Biochemist: The target is a PAAR domain-containing protein from Comamonadaceae.

Target sequence: MRDADNRRVVRLGDPTDHHGNVITALDFIVQGIAVAAEDCMTWFPKCKGSFRILTLRVGRKHMGKTIAYEGDLTECGARLISTLRA

Starting minibinder: MSKKEIIYKIMDEMAKGIVALRKAIEKLAEEQGDEEGPSPEVQALSKALRAKERAFVDFMKEAEKILAQ

Computed backbone of the complex, before any changes:
Amino acid sequence: MRDADNRRVVRLGDPTDHHGNVITALDFIVQGIAVAAEDCMTWFPKCKGSFRILTLRVGRKHMGKTIAYEGDLTECGARLISTLRA
Amino acid sequence: MSKKEIIYKIMDEMAKGIVALRKAIEKLAEEQGDEEGPSPEVQALSKALRAKERAFVDFMKEAEKILAQ
Repeated sequence: MRDADNRRVVRLGDPTDHHGNVITALDFIVQGIAVAAEDCMTWFPKCKGSFRILTLRVGRKHMGKTIAYEGDLTECGARLISTLRA
Repeated sequence: MSKKEIIYKIMDEMAKGIVALRKAIEKLAEEQGDEEGPSPEVQALSKALRAKERAFVDFMKEAEKILAQ
């Protein structure tokens, strides 16, 4: 699943570019793994904290939350990385 | 260790478990191929992954109450 800019959807457990990982997700499944969206949490061991996913652009929504794609930011400025296959 | 340090360590171990299970699922999916969708094994492990996510969130909510005391 990709958005209009060909960015891959971010899912539960996906990494960030700063050692954080997506830890919560919605009830929407892509290739067997739950999809992340705005306000889903990431966990950063070095910062000892969690940060919400921000979606800065209008995009596809699920249950009122904008779906997260690779390159989207967290509150701490880390960028999400997608591991979606093909 | 303080209450805060203990809680952080527990949350960090739970998060590590989520990440480790996700990596195992990804490796299994790569080995099996997924052109026809996720295998039953991948689906079962993905449900386990969701259970770990719920446990993390539930613990975090309780930890916030403890630390507010």

All structures and binding outcomes here are computed predictions, not measurements.

How does the binder mutant with D34E and A63G compare with the starting design in affinity?

Structural biologist: It is predicted to fall short. In the binder's loop, Glu34 keeps Asp34's salt bridge to target Arg85 and also reaches target Gln31. Position 63, in helix 2, makes no lasting target contact either way. Glycine may destabilize that helix, but the two swaps cannot be judged separately. The starting design remains the incumbent.

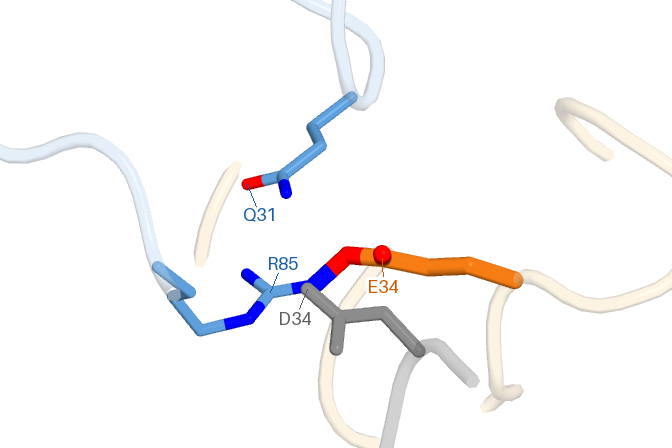
D34E, with the old side chain in gray, the new one in orange, and target Gln31 and Arg85 in blue. These views use one predicted model apiece and draw its polar contacts as dashes; the discussion ignores those that don't recur across predictions.

Biochemist: Is the mutant with K23N and E35Y a stronger binder?

Structural biologist: Yes, it is predicted to be stronger, and it becomes the incumbent. Neither position 23 in helix 1 nor position 35 in the loop engages the target consistently, before or after, and binder Pro38 loses its contact with target Gly32. The contacts don't explain this gain.

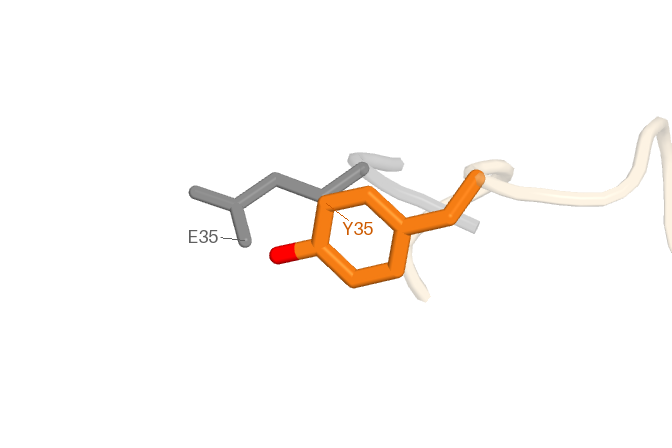
E35Y, with no target residue near enough to draw.

Biochemist: Would ordering M11L give me a better binder than I have now?

Structural biologist: Yes, a better one by prediction, so the swap is kept. Leu11 in helix 1 rests against target Trp43 as methionine does, and binder Met60 now meets that tryptophan too. The branched, less flexible leucine may help organize hydrophobic packing around the ring.

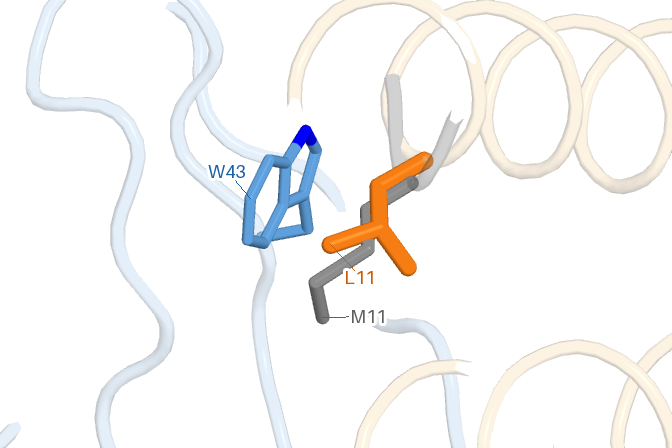
M11L beside target Trp43.

Biochemist: Is it correct to say that the mutant with Q32K, S46N and M60F outperforms the incumbent?

Structural biologist: Correct, it is expected to, and all three swaps carry forward. In helix 2, Asn46 keeps serine's hydrogen bond to the backbone of target Gly32 and adds packing against target Ile29. Phe60 covers target Met41, Trp43 and Ser50 as methionine does, and its rigid ring may suit that largely hydrophobic patch. Binder position 32, in helix 1, stays out of the interface.

Elsewhere, binder Tyr8 gains contact with target Trp43, and binder Arg22 with target Leu12 and Ile33, while binder Arg50 leaves target Ala34. No single swap can take the credit.

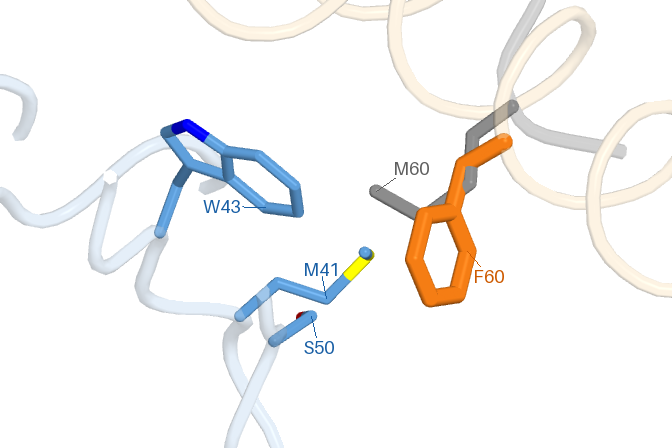
M60F with target Met41, Trp43 and Ser50.

Biochemist: True or false: Y8E with E53Q would boost affinity.

Structural biologist: False; predicted affinity stays about level, so the incumbent stands. In helix 1, Glu8 retains tyrosine's contact with target Lys48 but gives up target Trp43. In helix 2, Gln53 still lies against target Thr24 and hydrogen-bonds to the backbone of target Ala25, and it adds target Leu12. A neutral amide can apparently do the glutamate's job.

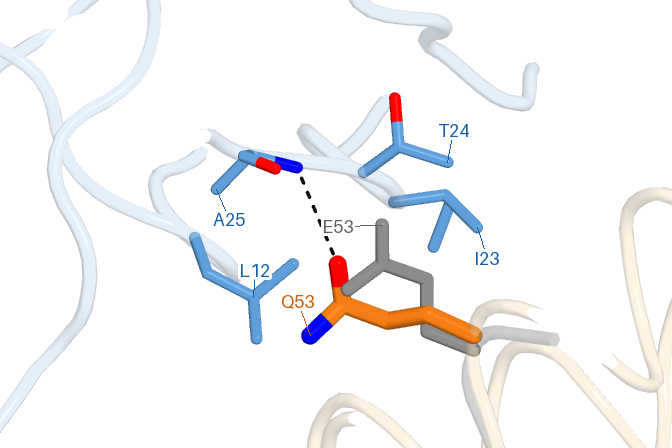
E53Q with target Leu12, Ile23, Thr24 and Ala25.

Biochemist: Do D12M, L49I and R50M together weaken or strengthen the binder's grip?

Structural biologist: They weaken it greatly in the prediction, and none is kept. In the incumbent, Asp12 in helix 1 touches target Pro45, while in helix 2, Leu49 meets target Leu12 and Arg50 hydrogen-bonds to the backbone of target Ala25 and Leu26. Methionine cannot supply arginine's hydrogen bonds, which is a plausible cause, but the mutant cannot be placed reliably on the target, so its contacts are unknown.

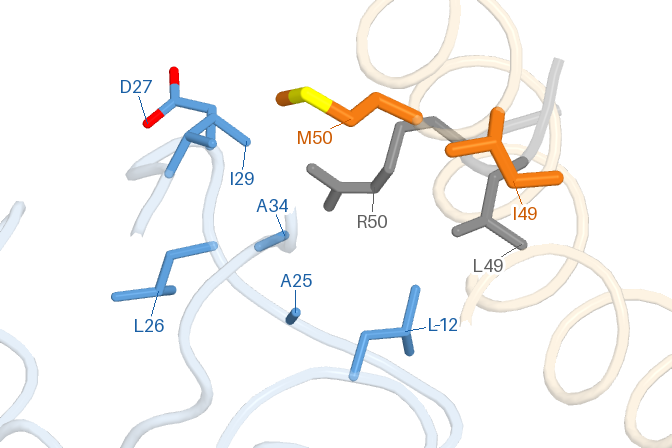
R50M and L49I, with target residues including Leu12, Ala25, Leu26 and Asp27.

Biochemist: How does the mutant with L11K, V19I and N46A compare with the incumbent?

Structural biologist: Its modelled affinity falls far short. Binder Lys11 still meets target Trp43, and Ile19 in helix 1 still meets target Asn21, but binder Ala46 loses the hydrogen bond and only grazes target Ile29 and Gly32. Binder Tyr8 also comes off the tryptophan. A charge in a hydrophobic patch and the missing amide could both contribute.

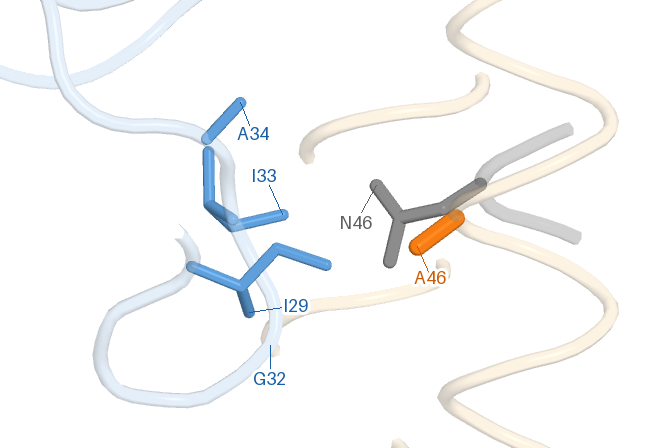
N46A with target Ile29, Gly32, Ile33 and Ala34.

Biochemist: Is the mutant with D12E and A15I a stronger binder?

Structural biologist: No, it is predicted to be much weaker. The incumbent's Asp12 touches target Pro45, and Ala15, a turn along helix 1, sits against target Trp43. Bulky isoleucine may not fit where alanine does, though no trustworthy arrangement of the complex emerges to check that, and Glu12 may share the blame.

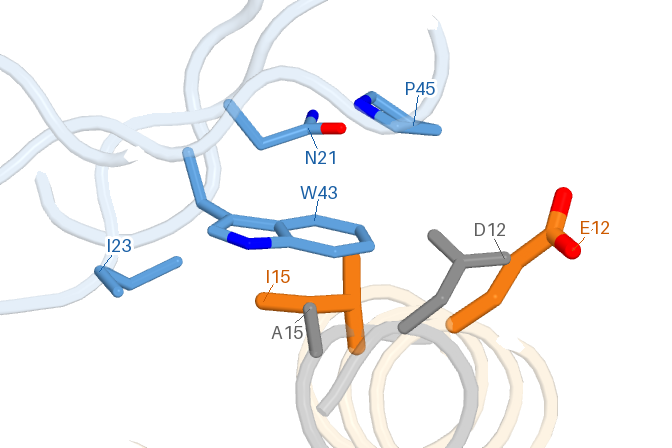
A15I and D12E with target Asn21, Ile23, Trp43 and Pro45.

Biochemist: Would ordering D12G give me a better binder?

Structural biologist: No, a roughly equivalent one is expected, so Asp12 stays. Glycine gives up the contact with target Pro45 and only brushes target Trp43. Binder Ala15 gains target Ile23, while binder Phe60 loses the tryptophan. The aspartate seems dispensable, which casts suspicion on the accompanying swaps in the earlier position 12 mutants, although larger residues here could do their own harm.

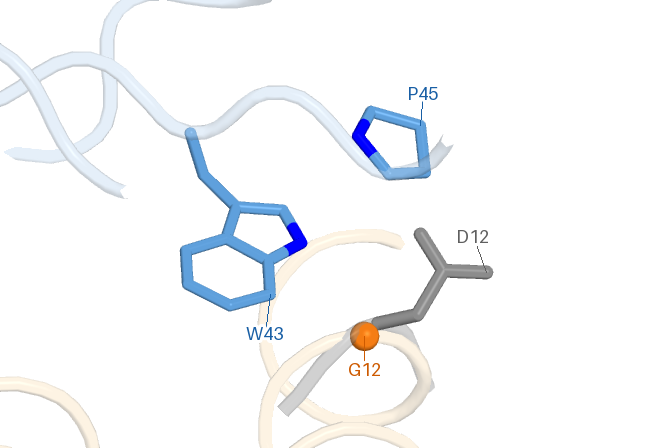
D12G with target Trp43 and Pro45.

Biochemist: Is it correct that the mutant with N46V and E53L outperforms the incumbent?

Structural biologist: Incorrect; it is computed to underperform badly. Binder Val46 loses hold of target Ile29 and Gly32. Binder Leu53 meets target Leu12, abandoning target Thr24 and the backbone of Ala25. The binder shifts, and its Asp34 loses the salt bridge to target Arg85. Neither new side chain can hydrogen-bond, which suggests that polar links to the target backbone help position helix 2.

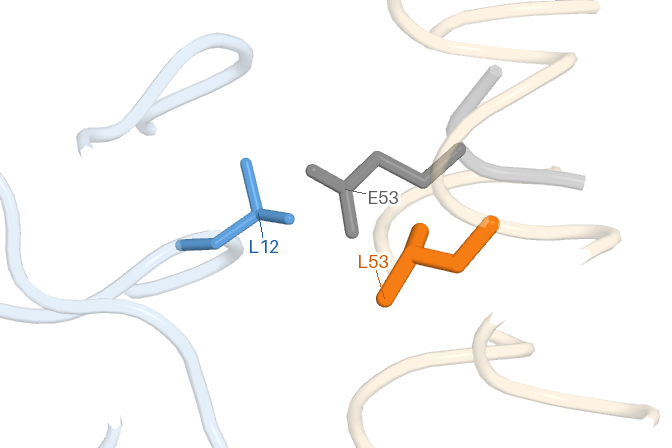
E53L near target Leu12, with the old binder overlaid on the new pose.

Biochemist: True or false: V19T would boost affinity.

Structural biologist: False; predicted affinity goes down. Binder Val19 packs against target Asn21, whereas threonine hardly reaches it. The two side chains have similar shapes, with a hydroxyl replacing a methyl, so this spot seems to prefer nonpolar packing even beside a polar target residue.

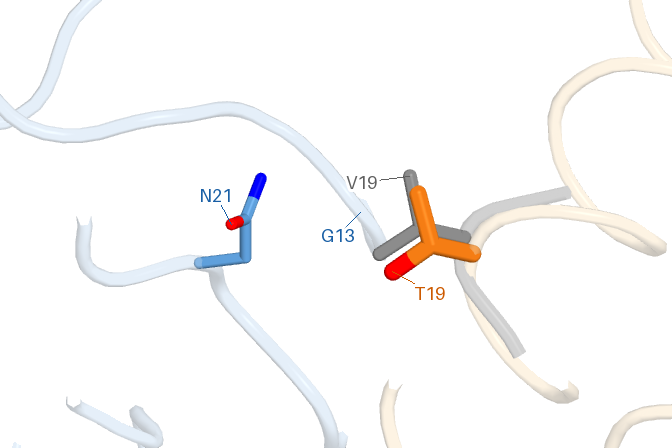
V19T with target Gly13 and Asn21.

Biochemist: Does F56L weaken or strengthen the grip?

Structural biologist: It weakens the modelled grip sharply. From helix 2, Phe56 spans target Ile23, Met41 and Trp43. Leucine reaches only the isoleucine, and binder Phe60 loses the tryptophan as well. Because this swap comes alone, it singles out position 56: being hydrophobic is apparently not enough, and the ring's breadth probably ties the patch together.

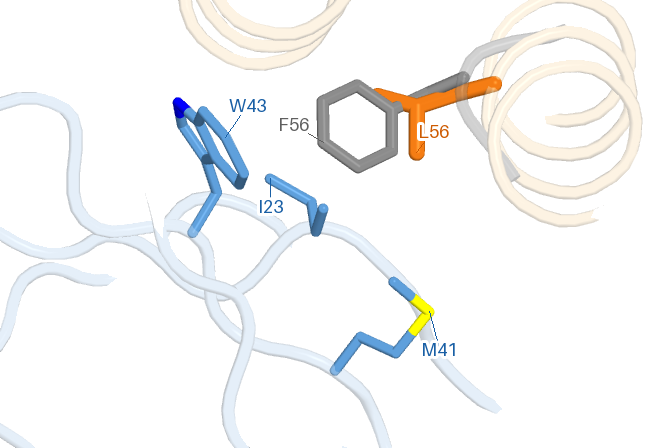
F56L with target Ile23, Met41 and Trp43.

Biochemist: How does the mutant with A15L, R22M and P38I compare with the incumbent?

Structural biologist: It is predicted to fall far short. The incumbent's Arg22, in helix 1, forms a salt bridge with target Asp14, hydrogen-bonds to target Thr83 and the Leu12 backbone, and lies against target Leu12, Gly13 and Ile33, despite the like charge of target Arg11 nearby. Methionine cannot reproduce that polar network. Leucine might also crowd target Trp43 where binder Ala15 sits, and replacing binder Pro38, which touches target Ile29, could loosen the loop. The mutant has no dependable placement, so these remain inferences.

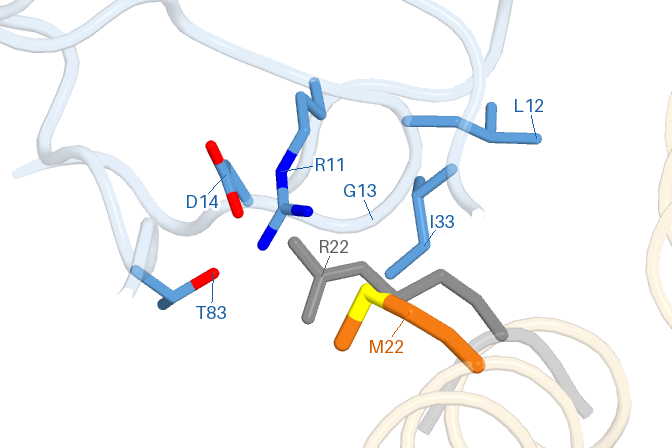
R22M, with target residues including Arg11, Leu12, Asp14 and Thr83.

Biochemist: Is the mutant with N46S and F60E a stronger binder?

Structural biologist: No, it is expected to be far weaker. Binder Ser46 only skims target Ile29 and Gly32, without asparagine's hydrogen bond. Binder Glu60 hydrogen-bonds to target Ser50 but forfeits the packing against target Met41 and Trp43. Since the earlier incumbents carry Ser46, I suspect the charge at position 60 more, though the swaps are not separated.

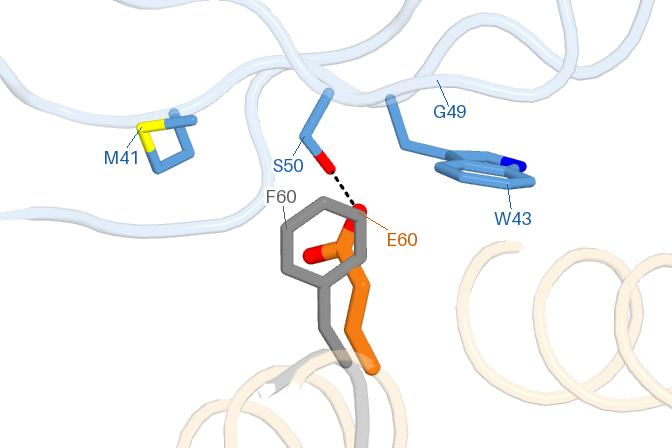
F60E with target Met41, Trp43, Gly49 and Ser50.

Biochemist: Would ordering D58E give me a better binder?

Structural biologist: No, the prediction is for a roughly equivalent one, and Asp58 stays. Neither acid at this helix 2 position holds a contact with the target, and the charge is unchanged. Binder Asp12 slips off target Pro45 at little apparent cost.

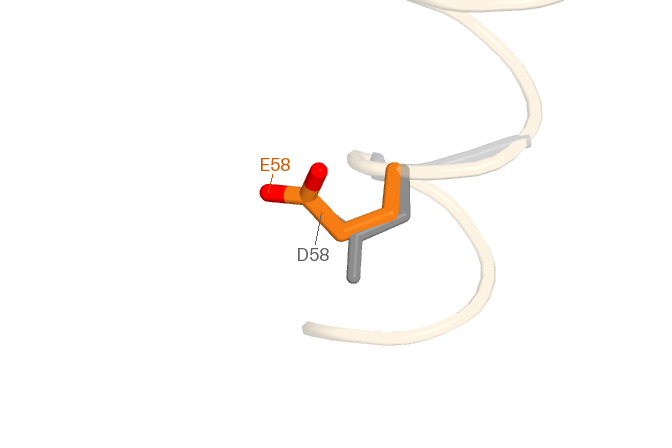
D58E, with no target residue within drawing range.

Biochemist: Is it correct that the mutant with N46W and F56T outperforms the incumbent?

Structural biologist: Incorrect; its computed binding is far poorer, and where it sits on the target is uncertain. Threonine is probably too small to replace binder Phe56 across target Ile23, Met41 and Trp43, in keeping with F56L. Tryptophan may also be too large for binder Asn46's place beside target Ile29 and Gly32.

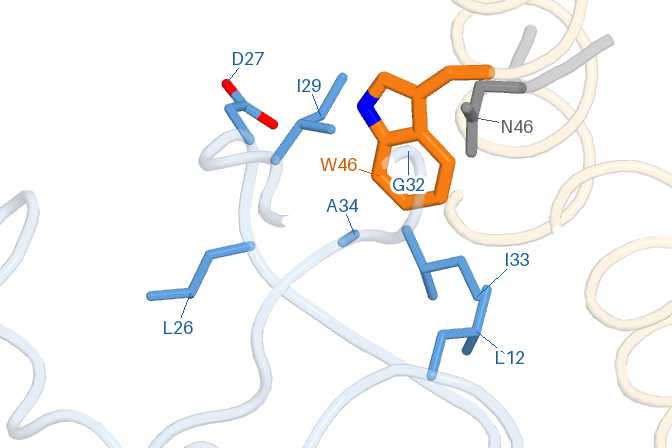
N46W, with target residues including Ile29, Gly32, Ile33 and Ala34.

Biochemist: True or false: Y8L would boost affinity.

Structural biologist: False; modelled affinity stays about level, so Tyr8 remains. Leucine keeps the contact with target Lys48 and loses target Trp43, while binder Asp12 picks up that tryptophan and binder Ala15 gains target Ile23. Together with the Y8E mutant, this suggests that position 8 does not need a ring.

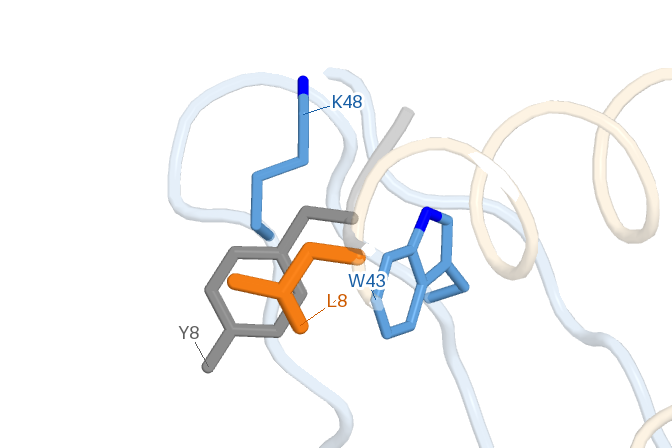
Y8L with target Trp43 and Lys48.

Biochemist: Which design comes out best overall?

Structural biologist: The one carrying M11L, K23N, Q32K, E35Y, S46N and M60F. It is predicted to bind far better than the starting design, with a confidently modelled interface.

Its sequence: MSKKEIIYKILDEMAKGIVALRNAIEKLAEEKGDYEGPSPEVQALNKALRAKERAFVDFFKEAEKILAQ

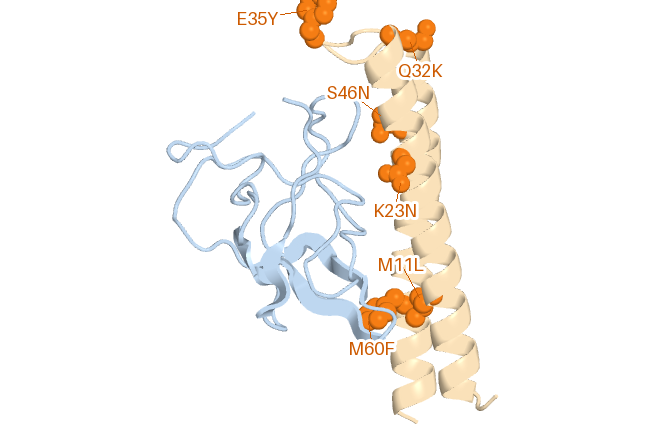
The whole final complex, with the target in pale blue, the binder in pale orange, and side chains that differ from the start as orange spheres.

Biochemist: What does this target want from a binder?

Structural biologist: The predictions favor hydrophobic cover over target Ile23, Met41 and Trp43. On the binder, that means a broad ring at 56, the clearest requirement, with leucine at 11, Ile18 alongside, and probably phenylalanine at 60 and a small residue at 15. Nearby, valine suits position 19 better than threonine.

They also favor polar anchors: binder Arg22 at target Asp14, and binder Asn46, Arg50 and Glu53 or Gln53 hydrogen-bonding to the target backbone. That evidence comes from combined swaps, so each anchor's share is uncertain.

Binder positions 8, 12 and 58 appear to tolerate some change. The swaps to avoid are those that shrink Phe56 and, less certainly, those that put charge at 11 or 60, add bulk at 15, or replace the polar anchors with hydrophobic side chains.